The target is SecB, a protein-export chaperone from Rhodobacterales. The site combines a stretch of loop and strand near its N-terminus with a neighboring helical surface that carries both nonpolar and charged side chains.

Target sequence: MTDAAPPPADIQLSILAQFVRDLSFENPGAGMRIDSRPDLPVRIDANARQLPAEDGEQGIFEVSLKIDAKAVVENKNIYAASLDYVGIFRLTGAPQNMIEPILLAECPRILFPFARRVVADATRDGGYPPLLLDPVDFMALYRQRLDAVAAQRAQQAAGEPPAGQA

Starting nanobody: QVQLVESGGGLVQAGGSLRLSCAASGSTSNILSMGWYRQAPGKQRDFLAVILRFGLTLYADSVKGRFTISRDNAKNTAYLQMNSLKVEDTAVYYCAASLINSRRPSYWGQGTQVTVSS

Backbone model:
Amino acid sequence: MTDAAPPPADIQLSILAQFVRDLSFENPGAGMRIDSRPDLPVRIDANARQLPAEDGEQGIFEVSLKIDAKAVVENKNIYAASLDYVGIFRLTGAPQNMIEPILLAECPRILFPFARRVVADATRDGGYPPLLLDPVDFMALYRQRLDAVAAQRAQQAAGEPPAGQA
Amino acid sequence: QVQLVESGGGLVQAGGSLRLSCAASGSTSNILSMGWYRQAPGKQRDFLAVILRFGLTLYADSVKGRFTISRDNAKNTAYLQMNSLKVEDTAVYYCAASLINSRRPSYWGQGTQVTVSS
């Protein structure tokens, strides 16, 4: 058995649409004097799913870039921003084993500058210095996810019969 | 538009090494992937390796462990390091690139000959 798919001579990736699916900003610190430098924890996650074909189109995916950012002083939330930023992408011509890395590393990289601006604007409108998210290495995040999944599968295989695998 | 120029081909003894380069010029900021392929006389073009912009690599099983693809994004250049070369590796080697938001097929170089002698 060969793992050779047809050569990826025609890998094509296009963004078809992008938008905020959900944005929330909570501001319990509004009107408070903040004299200490806050901790600014940020969590970033990306997910993708294939969308149903319409009018003969194939290779259409939804990529969701979720960002949760908080400002915390002495264990109290000063603000919390939560963003679900979505891109609709067309990806054709990629070998099967490259589809996921493109959707979960390259696509979030394309979306990130826009999501970064949404978060910066929300924090500025909340009355704070704008939070300008640092660049993210989405390939590193994707590799971390792969390592975690591989470890989980190895643990399940060692403890369960193969027929019970989800 | 992107133009690809391969270099580094030539004659090498079996067991030797060779490094191919593929320099991209033109509208290179949107390159999604760069890859290497080869075609021996009378055969179809075979996939060897591909590298995505952020460094993810994939290899054909036939060259895994012997060939390494890399890229230098500042120079818009992809490299194929070929070690432990065999006579069966004799072929014309082609570089290819795919671009983000392009309706055009992938771009191809003109090829560079690699000949491995016993």

Numbering runs sequentially along each chain, without an antibody scheme. All structures and binding effects are model predictions, and experiments might show otherwise. Each mutant is made from, and compared with, the reference, meaning the best design so far.

## Mutant 1: I100V and S106L

I100V and S106L, both in CDR3, are predicted to boost binding. The smaller V100 still rests against target I110. L106 trades serine's hydrogen bonds to the backbone of target A9 and D10 for packing against D10, while binder F47 replaces W108 against target A9. Better packing along this loop may outweigh the lost bonds, though neither mutation is tested alone. Both enter the reference.

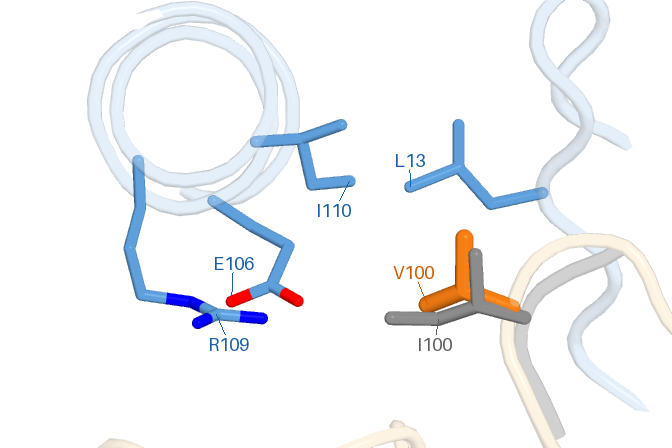
I100V near target L13, E106, R109 and I110, with the old side chain gray, the new one orange and target residues blue. These views use one predicted model apiece and draw its polar contacts as dashes; some don't hold up in repeat predictions, and the text doesn't count them.

## Mutant 2: R53W and N101T

With R53W in CDR2 and N101T in CDR3, the nanobody is predicted to bind far more weakly. R53 normally forms a salt bridge with target E106, and N101 hydrogen-bonds to the backbone of target L13 and I15. The mutant cannot be placed reliably, so the loss of these polar anchors is only a plausible cause. The reference stands.

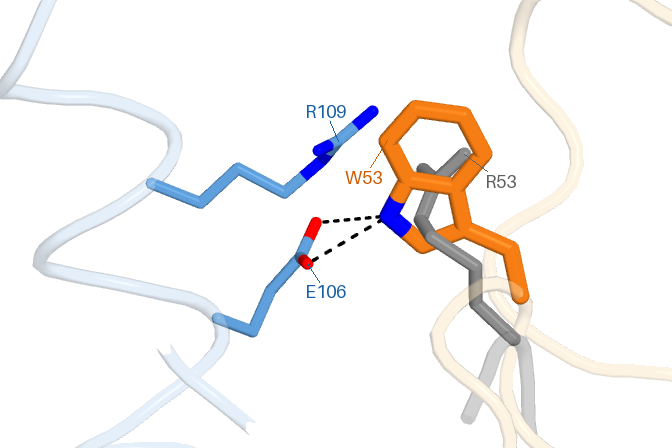
R53W beside target E106 and R109.

## Mutant 3: L58Y and P105S

The pairing of L58Y in CDR2 with P105S in CDR3 is computed to be strongly favorable. Y58 lies against target P95, as leucine does, and S105 only grazes target D10 and Q12, as proline does. Binder V50 regains contact with target M98, while F54 loses target I102. These modest shifts hardly explain the gain, although aromatic rings often stack well on proline. Both mutations are carried forward.

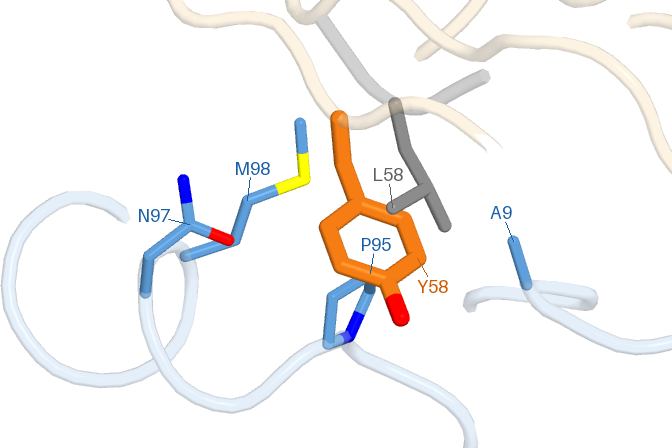
L58Y among target A9, P95, N97 and M98.

## Mutant 4: L56F and Y58G

L56F and Y58G, both in CDR2, are predicted to diminish binding. F56 keeps target P101 and reaches M139 and Y142, but gives up M98. Glycine, lacking a side chain, loses the contact with target P95, which may cost more than phenylalanine recovers. Neither is kept.

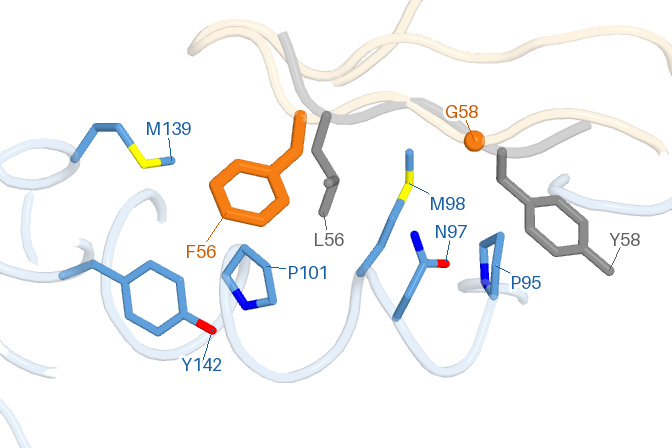
L56F and Y58G with target P95, M98, P101, M139 and Y142.

## Mutant 5: S33Y and S98Y

S33Y in CDR1 with S98Y in CDR3 is computed to be unfavorable. Y33 adds hydrogen bonds to the backbone of target P8, A9 and I11, and Y98 bonds to target L13 instead of I11. However, binder N101 loses its bonds to the target strand, and L32 leaves target I11. The bulky rings appear to displace better interactions than they create, and the reference is unchanged.

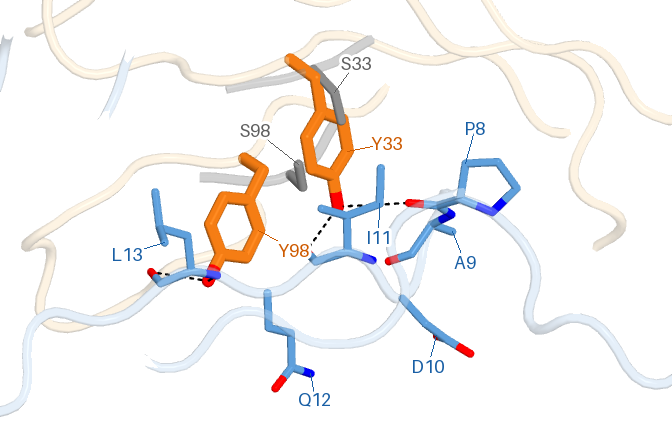
S33Y and S98Y along target P8 through L13.

## Mutant 6: R104S and L106I

The CDR3 mutant carrying R104S and L106I is predicted to bind more weakly. Binder position 104 only brushes target Q12 with either side chain, and I106 meets target D10 much as leucine does. Binder F54 shifts from target P101 toward A105 and R109, but the contacts offer no clear cause. Both mutations are dropped.

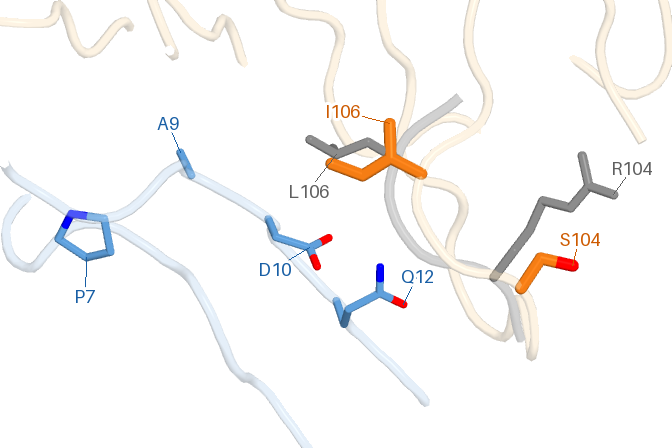
R104S and L106I near target P7, A9, D10 and Q12.

## Mutant 7: F54H and Y58M

F54H and Y58M in CDR2 are predicted to diminish binding sharply. H54 retains target M139 but loses P101, while M58 still touches target P95. Histidine may be too polar for this nonpolar patch, and flexible methionine may cover proline less well than a ring does. The reference keeps F54 and Y58.

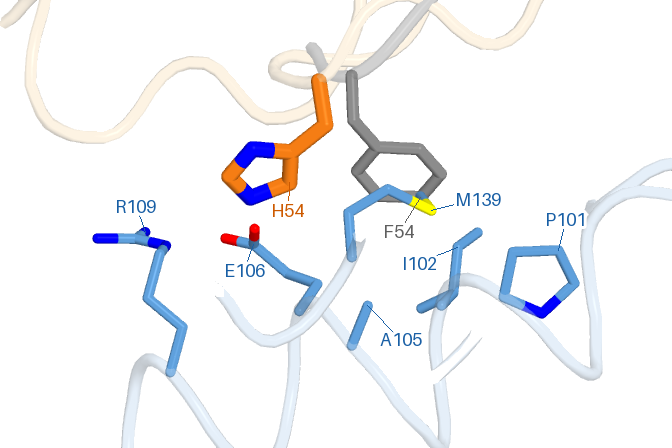
F54H with target P101, I102, E106, R109 and M139.

## Mutant 8: R53K and Y58I

Together, R53K and Y58I in CDR2 are computed to be highly unfavorable. No dependable pose emerges, and the mutant is set aside. Lysine preserves the charge but may not reproduce arginine's geometry against target E106, while isoleucine removes the aromatic face from target P95. Either could be responsible.

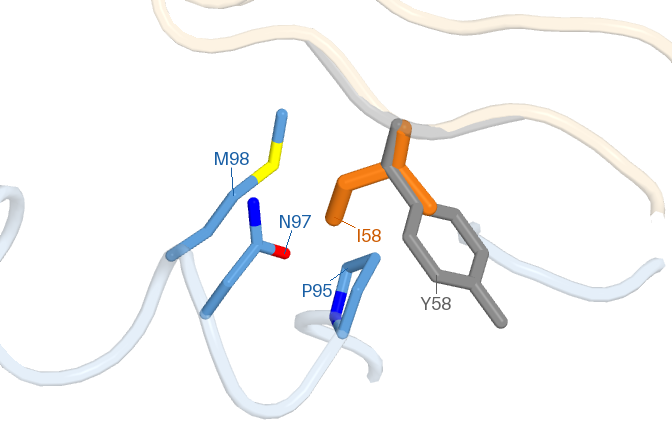
Y58I overlaid on the reference pose, near target P95, N97 and M98.

## Mutant 9: L56S and L106Y

With L56S in CDR2 and L106Y in CDR3, the design is predicted to bind much more weakly. Y106 keeps target D10 and adds packing and a hydrogen bond at A9. Small, polar S56, however, scarcely reaches target M98 and P101, which leucine covers. That lost nonpolar contact probably dominates, and neither mutation is retained.

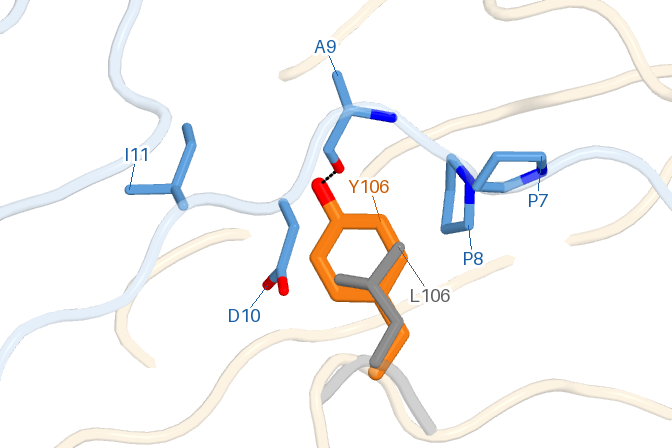
L106Y beside target P7 through I11.

## Mutant 10: F54L and L56V

F54L and L56V in CDR2 are predicted to boost binding. L54 preserves the contacts with target P101 and M139, and its backbone gains a hydrogen bond to target R143. V56 holds target M98 and P101 and adds N97. Elsewhere, the backbone of binder S29 bonds to target R109, and L32 reaches target I102. Smaller side chains that remain nonpolar may let the loops seat more closely. This mutant becomes the reference.

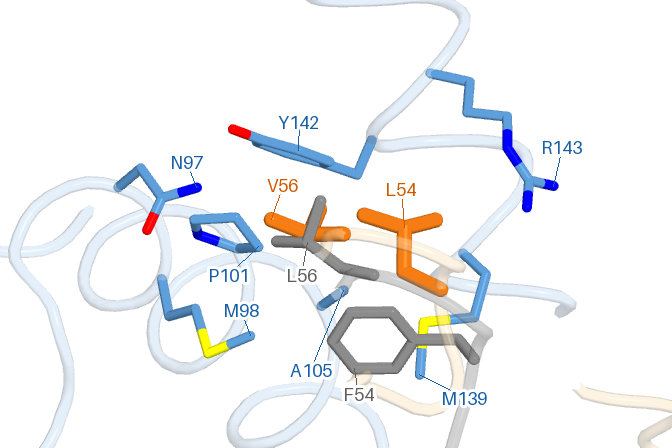
F54L and L56V among target N97, M98, P101, M139 and R143.

## Mutant 11: V50S and L54K

The CDR2 pair V50S and L54K is computed to be strongly unfavorable. In the reference, V50 meets target A9 and M98, and L54 meets target P101 and M139. The mutant adopts a different pose in which both new residues make only glancing contact. Polar and charged groups seem poorly suited to the original nonpolar surface, and the reference stands.

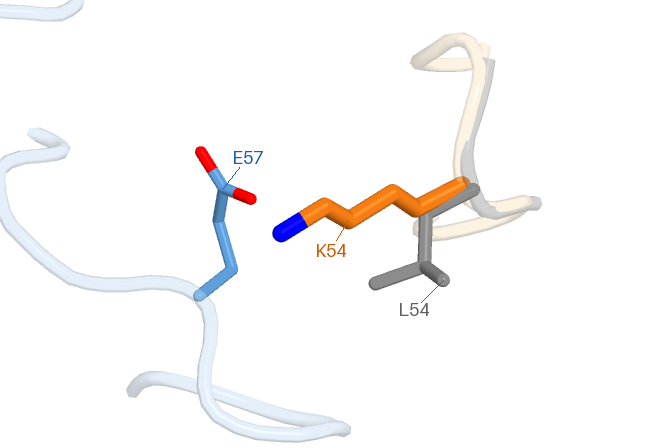
L54K near target E57, with the reference binder overlaid on the mutant's pose.

## Mutant 12: S29F and V100W

S29F in CDR1 and V100W in CDR3 are predicted to leave binding about the same. F29 loses the backbone bond to target R109 and finds no stable partner, and binder L32 loses target I102. W100 contacts target L13 and I110 just as valine does. Position 100 appears tolerant of size, although opposing effects could cancel. Neither mutation is adopted.

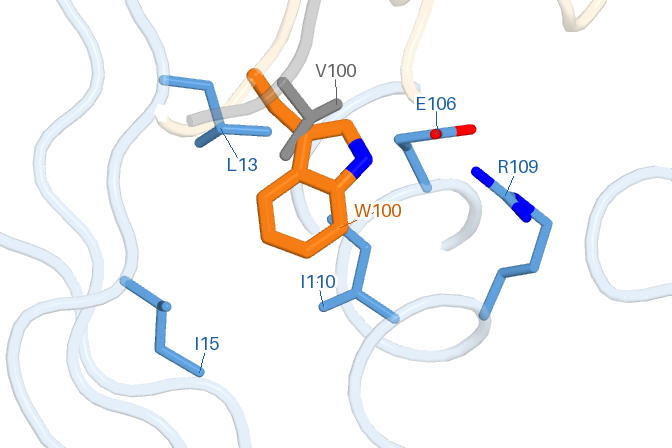
V100W with target L13, I15, E106, R109 and I110.

## Mutant 13: Y58V and S98Y

Y58V in CDR2 and S98Y in CDR3 are predicted to diminish binding greatly. In the reference, Y58 lies against target P8 and P95, and S98 hydrogen-bonds to the backbone of target A9 and I11. The mutant's placement is uncertain, but the result fits earlier signs that binder position 58 favors a ring and 98 has little room. The pair is discarded.

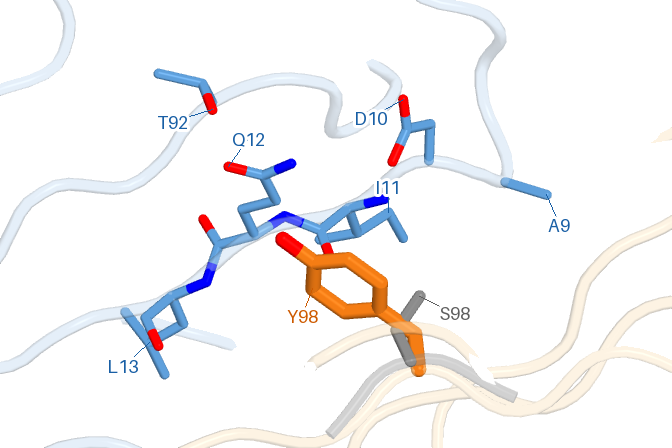
S98Y overlaid on the reference pose, near target A9 through L13 and T92.

## Mutant 14: L52F and S105D

Given L52F in CDR2 and S105D in CDR3, the nanobody is predicted to bind far more weakly. L52 normally nestles against target M98 and I102, and S105 hydrogen-bonds to target D10. Phenylalanine may crowd the helix, and aspartate may repel D10, but there is no trustworthy pose to confirm either idea. The reference is unchanged.

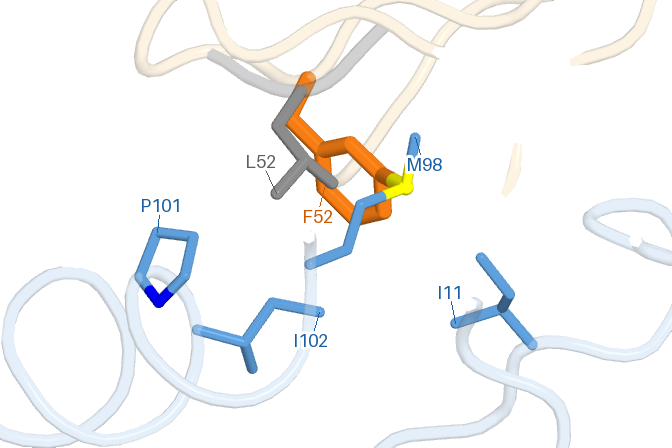
L52F among target I11, M98, P101 and I102.

## Mutant 15: L32R and N101Y

L32R in CDR1 with N101Y in CDR3 is computed to be very unfavorable. L32 bridges both halves of the site, touching target I11, L13, I102 and E106. Arginine would put a charge in this largely nonpolar spot, while tyrosine could disturb the bonds from binder N101 to the target strand. Both explanations are tentative because the modelled complex is unreliable. Neither mutation is kept.

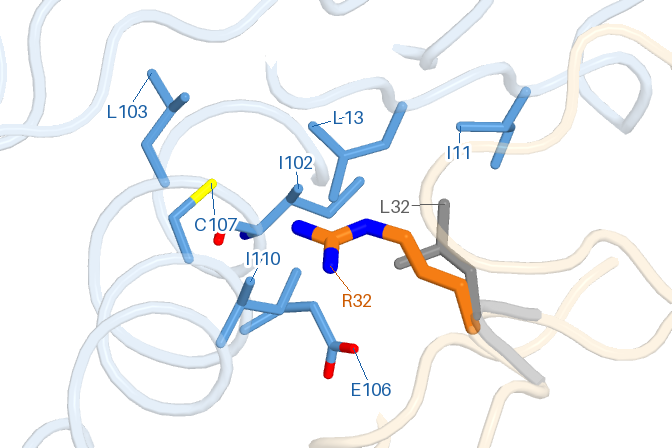
L32R overlaid on the reference pose, among target I11, L13, I102, E106 and I110.

## Mutant 16: L52M and N101I

L52M in CDR2 and N101I in CDR3 are predicted to diminish binding. M52 keeps target M98 and I102 and adds P101, which binder L54 loses. I101 retains the backbone pairing with target L13 but exchanges the hydrogen bond to I15 for packing against I15 and I110. Binder L32 also leaves target L13. The added packing apparently fails to repay these losses, so the reference remains.

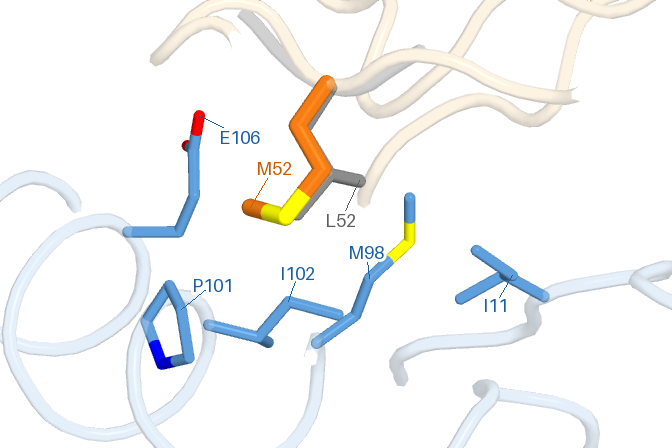
L52M with target I11, M98, P101, I102 and E106.

## Mutant 17: V50W and T57L

The CDR2 mutant with V50W and T57L is predicted to bind much more weakly. L57 preserves the backbone hydrogen bond to target N97. W50 contacts target I11 in place of A9 and M98, and binder F47 slides from target A9 to P7. The large indole may disturb the fit against this loop, though T57L could also contribute. Both are dropped.

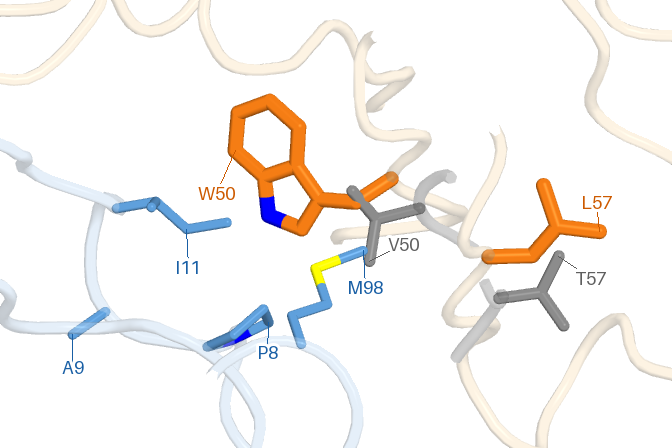
V50W and T57L near target P8, A9, I11 and M98.

## What SecB wants from a binder

The best design is mutant 10, which carries F54L, L56V, L58Y, I100V, P105S and S106L and is predicted to bind far more tightly than the starting nanobody.

Final sequence: QVQLVESGGGLVQAGGSLRLSCAASGSTSNILSMGWYRQAPGKQRDFLAVILRLGVTYYADSVKGRFTISRDNAKNTAYLQMNSLKVEDTAVYYCAASLVNSRRSLYWGQGTQVTVSS

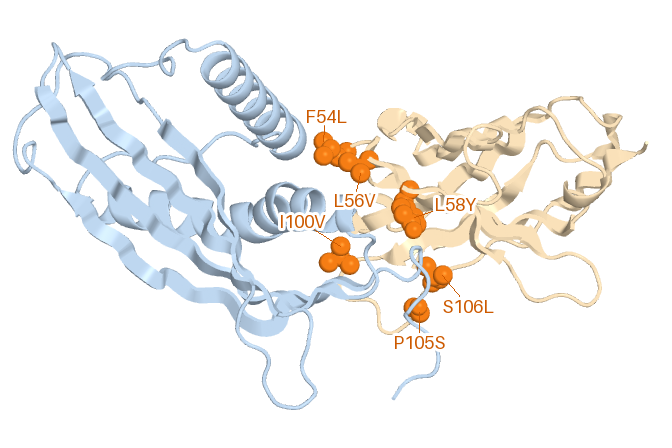
The final complex, with SecB pale blue, the nanobody pale orange and side chains that differ from the start as orange spheres.

Because mutations come in pairs, preferences at single positions are inferences. On the helical surface, the predictions favor compact nonpolar side chains: binder V50, L52, L54 and V56 together cover target M98, P101, I102 and M139, and binder L32 links this surface to the strand. They also favor tyrosine at binder position 58, against target P95, and arginine at 53, opposite target E106.

Along the N-terminal segment, the predictions favor small polar residues, with binder S98 and N101 bonding to the target backbone and S105 to target D10. Leucine suits binder position 106, while 100 seems to accept nonpolar side chains of varied size. They argue against polar or charged replacements in the nonpolar patch, large rings at binder positions 50, 52 and 98, and new contacts gained at the expense of the hydrogen bonds to the target strand.